# Side-chain substitutions in a minibinder against a bacterial 3-methyladenine DNA glycosylase

The binder covers a surface of bacterial 3-methyladenine DNA glycosylase formed by several loops and their flanking helices. Lysines and arginines are scattered across it, glycines leave stretches of backbone open to hydrogen bonding, and isoleucines supply a small nonpolar patch. The binder, 64 residues long, meets this surface with its second and third helices and an acidic C-terminal loop.

Target sequence: MKSYQWMYQHVVERVGIERLESRYELVRSEQELSELTDSFILSNLSRRVFRAGIKHSVVDAKWPEFEKAFFDFAPHKVALMSDDQLEGLMQNEKIIRHWGKIKSTRLNAFMVTEYIEKHGSFAKYISQWPVADITGLWAELKKQGSHLGGNSGACFLRLIGKDTFILTDEVVAGLKAQGIVEKRPTSKKDLATAQRVFNQWHAESGEPLSHISRLLAYTVGWE

Starting binder sequence: MKTPEEAAKEMAEFRKQKGVTLDDYYALEAKLSEEMDDDEWDEFADLLDRLLGFEGDDDDWEFN

All structures here are modeled, and every verdict on binding is a prediction computed from them, not a measurement. Each round makes one substitution in the template, meaning the best design so far. A substitution is carried forward only if it improves on that template.

1. Asp59→Glu, in the binder's C-terminal loop, is predicted to be neutral. Aspartate lies against target Lys55 and hydrogen-bonds to the backbone of target His56. The longer glutamate keeps the hydrogen bond but leaves the lysine. Elsewhere, binder Tyr26 parts from target His98, and binder Gly56 loses its backbone hydrogen bond to target Arg214, at no evident net cost.

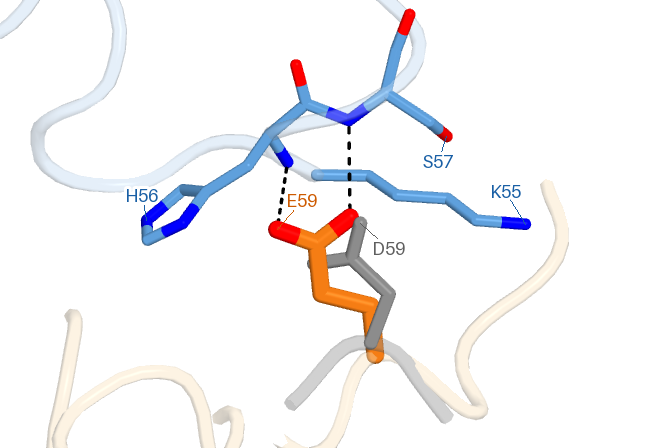
Asp59→Glu, with the old side chain in gray, the new one in orange, and target Lys55, His56 and Ser57 in blue. These views use one predicted model apiece and draw its polar contacts as dashes; the text follows the consensus of the predictions, so the two can differ.

2. Asp57→Tyr, in the same loop, leaves predicted binding about where it was. Salt bridges to target Arg51 and Arg158 give way to contact between the tyrosine and target Arg214, which again loses its bond to binder Gly56. Either the new packing compensates, or these charge pairs contribute little.

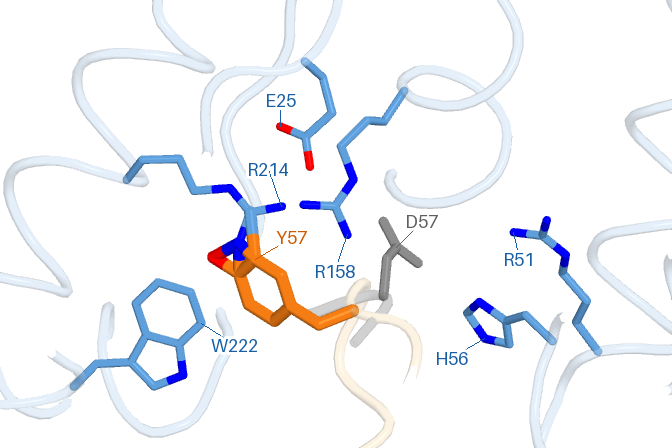
Asp57→Tyr among target residues including Arg51, Arg158 and Arg214.

3. Asp49→Leu, in helix 3, is predicted to be strongly deleterious. The aspartate forms a salt bridge with target Arg48 and a hydrogen bond to the backbone of target Gly53. A leucine side chain can do neither, and probably leaves those polar groups without a partner. The variant cannot be placed reliably on the target, so its own contacts are unknown.

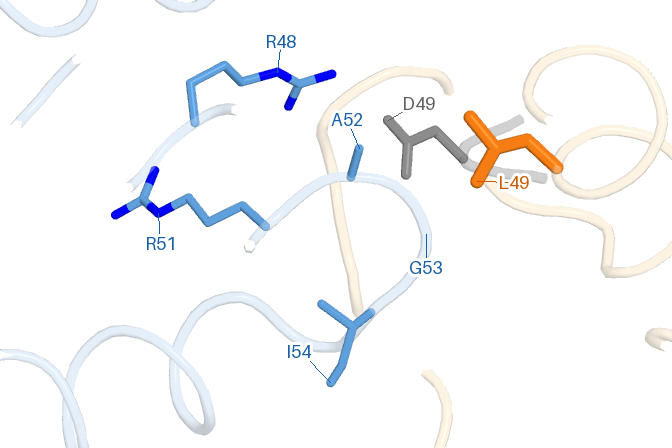
Asp49→Leu beside target Arg48, Ala52 and Gly53.

4. With Asp49→Asn, the design is predicted to bind more weakly, though the loss is smaller than with leucine. The amide preserves the hydrogen bond to target Gly53 and touches target Ala52, but the salt bridge to Arg48 is gone. Taken together, the two variants suggest that hydrogen bonding and negative charge each contribute here.

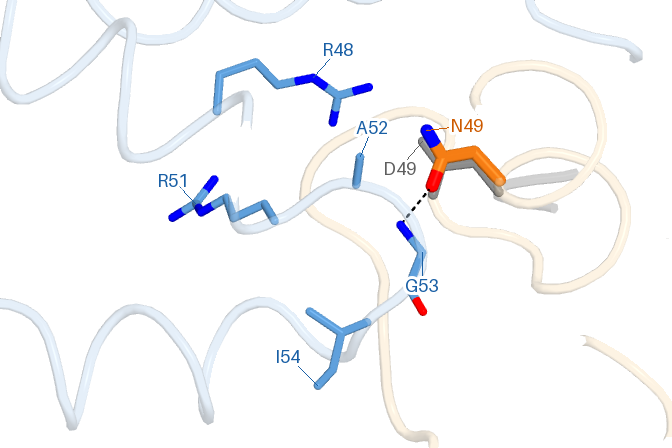
Asp49→Asn with target Arg48 and the segment from Arg51 to Ile54.

5. Asp39→Trp, earlier in helix 3, is expected to hurt. Aspartate pairs with target Lys142, whereas the bulky, uncharged indole only grazes it. Binder Asp42 also loses its salt bridge to that lysine. A new contact between binder Trp41 and target His98 apparently cannot make up for the lost charge pairing.

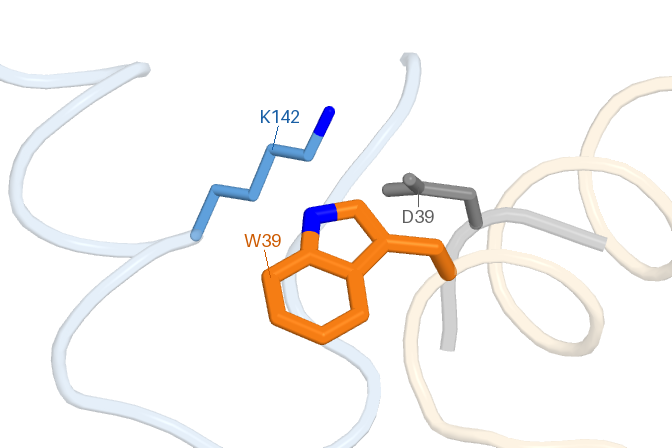
Asp39→Trp next to target Lys142.

6. Asp58→Gln, in the C-terminal loop, makes no appreciable difference to predicted binding. A salt bridge with target Arg23 is exchanged for contact with target Thr168, and binder Leu52 slips away from target Gly53. As at position 57, the charge seems dispensable, perhaps because a flexible loop can settle elsewhere.

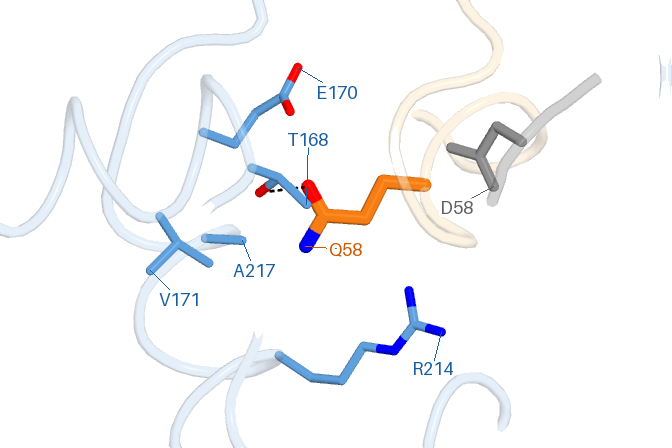
Asp58→Gln near target Thr168, Glu170 and Arg214, with the old binder superimposed on the new pose.

7. For Asp42→Leu, in helix 3, the prediction is much weaker binding. The aspartate pairs with target Lys142 and sits against target Gly149, hydrogen-bonding to its backbone. No trustworthy bound arrangement emerges for the leucine variant. A reasonable inference is that a hydrocarbon side chain is poorly suited to a site made of charge and exposed backbone.

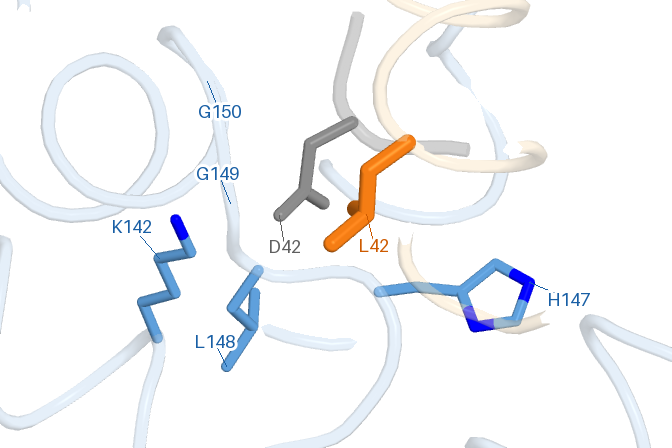
Asp42→Leu facing target Lys142 and Gly149.

8. Trp41→His, also in helix 3, is predicted to be neutral. Tryptophan rests against target Lys101 and His147. The smaller histidine no longer reaches the lysine, but it stays on His147 and adds a hydrogen bond to it, which may offset the lost surface.

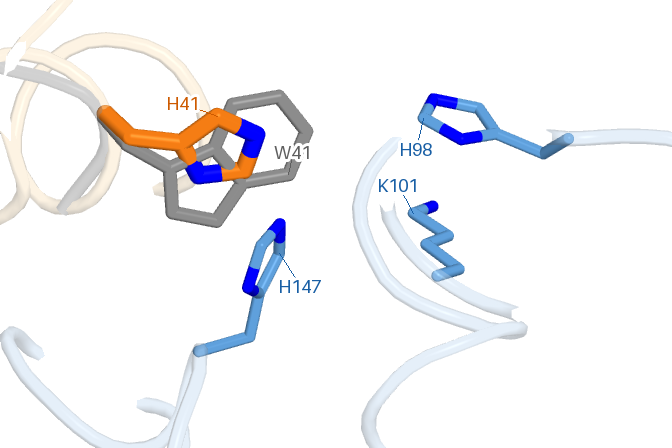
Trp41→His with target His98, Lys101 and His147.

9. Asp42→Tyr is predicted to be deleterious, although less so than leucine at this position. The tyrosine spreads over target Lys142 and the loop from His147 to Gly150, hydrogen-bonding to the backbone of Leu148 and Gly149, but it forms no salt bridge. Its hydrogen bonds may explain the milder penalty. Even so, broader contact does not appear to replace a compact carboxylate.

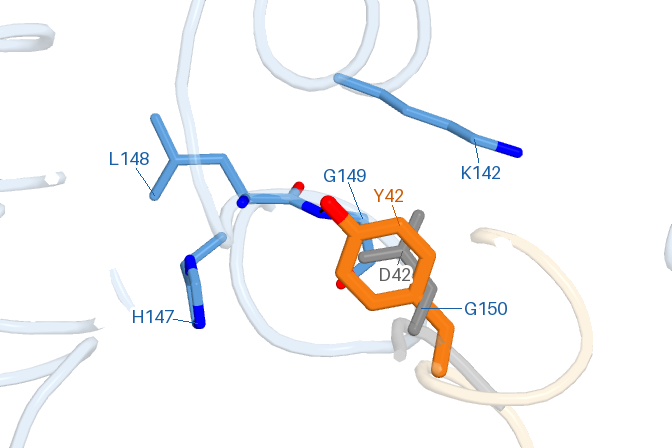
Asp42→Tyr alongside target Lys142 and the loop from His147 to Gly150.

10. Trp41→Phe is expected neither to help nor to hurt. Phenylalanine keeps the contact with target His147 and gives up Lys101, while binder Leu22 gains contact with target Val58. Since tryptophan, histidine and phenylalanine fare alike, a ring against His147 may be all this position needs.

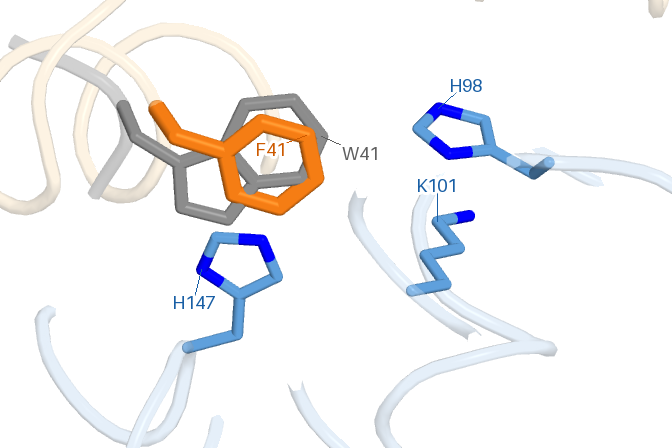
Trp41→Phe near target His98, Lys101 and His147.

11. Arg50→Asp, a charge reversal in helix 3, has little predicted effect. Arginine forms a salt bridge with target Asp169 but lies near the positive Arg184. Aspartate inverts this, pairing with Arg184 while approaching the target's negative Asp169 and Glu170. Either charge thus meets both attraction and repulsion. Binder Asp42 also loses its salt bridge and backbone hydrogen bond, and the contacts do not explain why this is tolerated when replacing Asp42 is not.

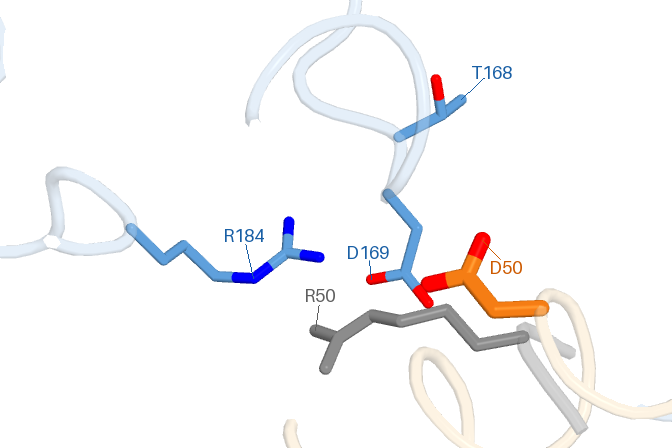
Arg50→Asp beside target Thr168, Asp169 and Arg184.

12. Phe54→Leu, just beyond helix 3, is predicted to be beneficial. Phenylalanine lies along the target from Gly53 to His56, whereas leucine touches only Gly53 and Ile54 in this model. No contact is gained, so the cause is uncertain, but a smaller aliphatic group may fit this loop more comfortably than a rigid ring. Leu54 enters the template.

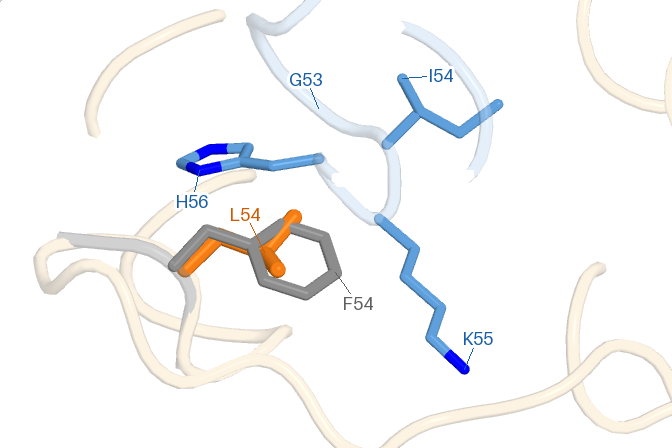
Phe54→Leu against target Gly53, Ile54, Lys55 and His56.

13. With Tyr26→Gln, in helix 2, the design is predicted to bind more tightly. Tyrosine contacts target Ile54, Ile96 and His98, and glutamine retains only the isoleucines. Binder Asp57 also loses its salt bridge to target Arg158. The improvement again comes without added contacts, which suggests that the aromatic ring is too bulky here. The template now carries Gln26 and Leu54.

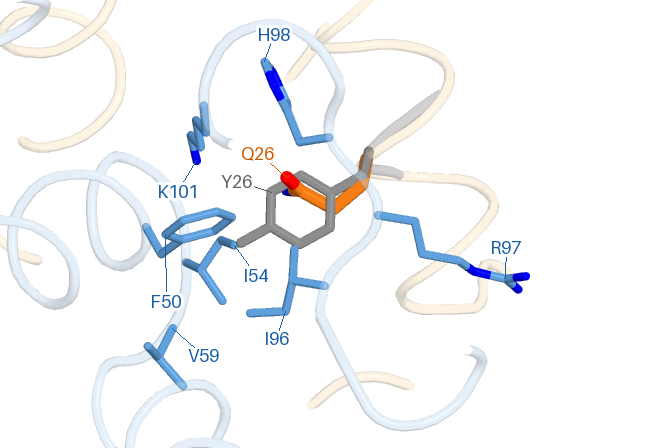
Tyr26→Gln among target residues including Ile54, Ile96 and His98.

14. Phe63→Met, near the C terminus, is predicted to be neutral. In the current template, phenylalanine only brushes target Ile54 and Val58, and methionine finds no lasting partner. So peripheral a side chain probably has little to lose.

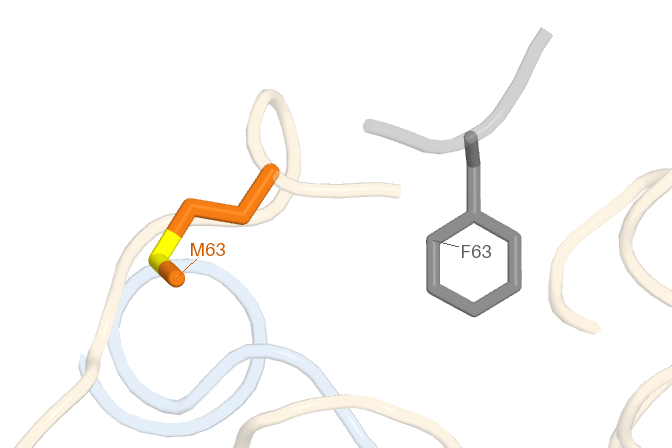
Phe63→Met, with the old binder superimposed on the new pose and no target residue near enough to draw.

15. Glu55→Leu, in the C-terminal loop, is expected to hurt. Glutamate touches target Thr168 and hydrogen-bonds to the backbone of Asp169, despite the negative charges of target Asp169 and Glu170. Leucine removes that repulsion, contacts target Asn151 and Thr168, and bonds through its own backbone to target Arg158. However, the bond to Asp169 disappears, and binder Leu22 and Ala30 lose touch with target Lys62 and His98, respectively. These losses seem to outweigh the gains.

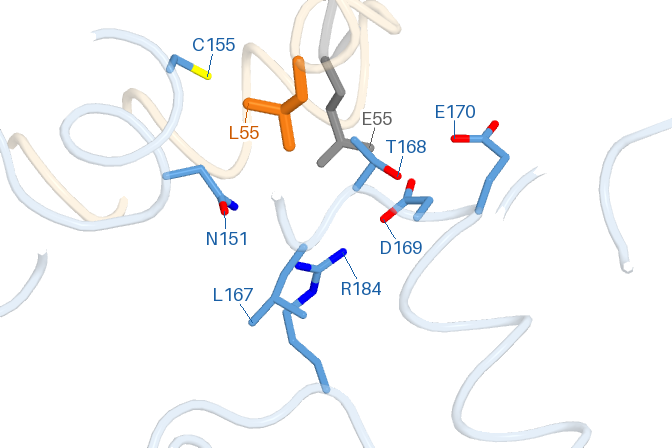
Glu55→Leu with target residues including Asn151, Thr168, Asp169 and Glu170.

16. Glu62→Asp, toward the end of the same loop, leaves the prediction essentially unchanged. Glutamate makes only glancing contact with target Lys55, and the shorter aspartate makes no persistent contact. The charge is conserved, and little of the interface is involved.

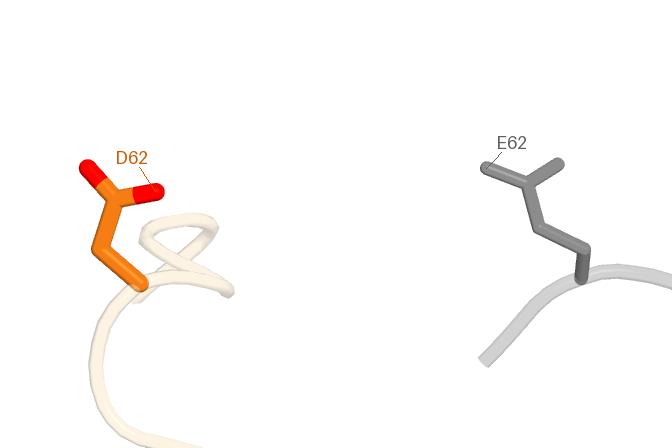
Glu62→Asp, with the old binder overlaid on the new pose and no target residue within drawing range.

17. Gln26→Val, in helix 2, is expected to help. Glutamine touches target Ile54 and Ile96, while valine sits against Ile96 and His98. Nearby, binder Leu22 gains contact with target Val58, and binder Tyr25 settles against target Gly53. The progression from tyrosine to glutamine to valine suggests that a smaller side chain lets this helix seat more closely. Val26 is carried forward.

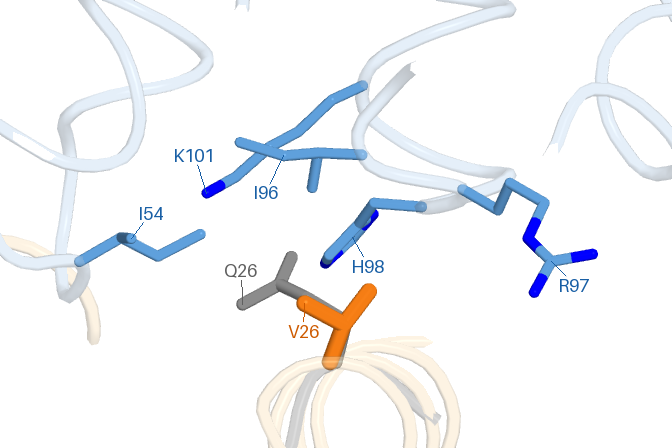
Gln26→Val amid target Ile54, Ile96, Arg97, His98 and Lys101.

The best design of the series combines Tyr26→Val and Phe54→Leu. It is predicted to bind far more tightly than the starting design, and its interface is modeled with confidence.

Final binder sequence: MKTPEEAAKEMAEFRKQKGVTLDDYVALEAKLSEEMDDDEWDEFADLLDRLLGLEGDDDDWEFN

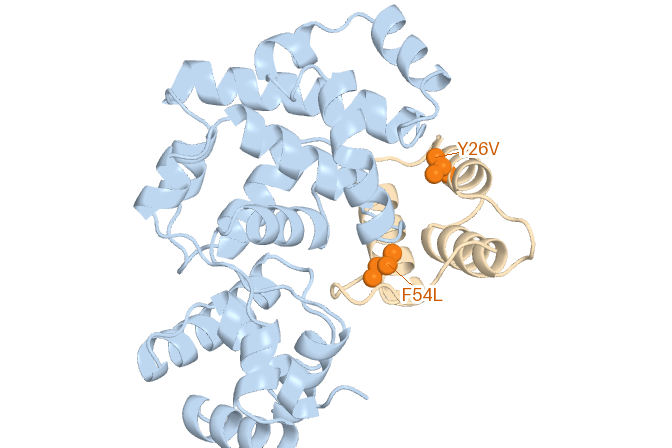
The whole final complex, with the target in pale blue, the binder in pale orange, and binder Val26 and Leu54 as orange spheres.

Against this target, the predictions favor an acidic face on helix 3. Binder Asp39 and Asp42 pair with target Lys142, and binder Asp49 pairs with target Arg48. Asp42 and Asp49 also hydrogen-bond to the target backbone at glycines. Leucine at either of these two positions is the most damaging choice tested, and Trp39, Tyr42 and Asn49 are also best avoided. Binder Glu55, another partner for the target backbone, is preferred to leucine despite its acidic surroundings.

Around target Ile54 and Ile96, the predictions favor compact aliphatic side chains over aromatic ones: valine at binder position 26 and leucine at 54. Binder position 41 accepts each ring tried, position 50 accepts either charge, and positions 57, 58, 59, 62 and 63 tolerate the single substitutions made there. Binder Leu22, Asp23, Tyr25, Glu29 and Asp46 are among the other residues in the modeled interface, but their preferences remain untested.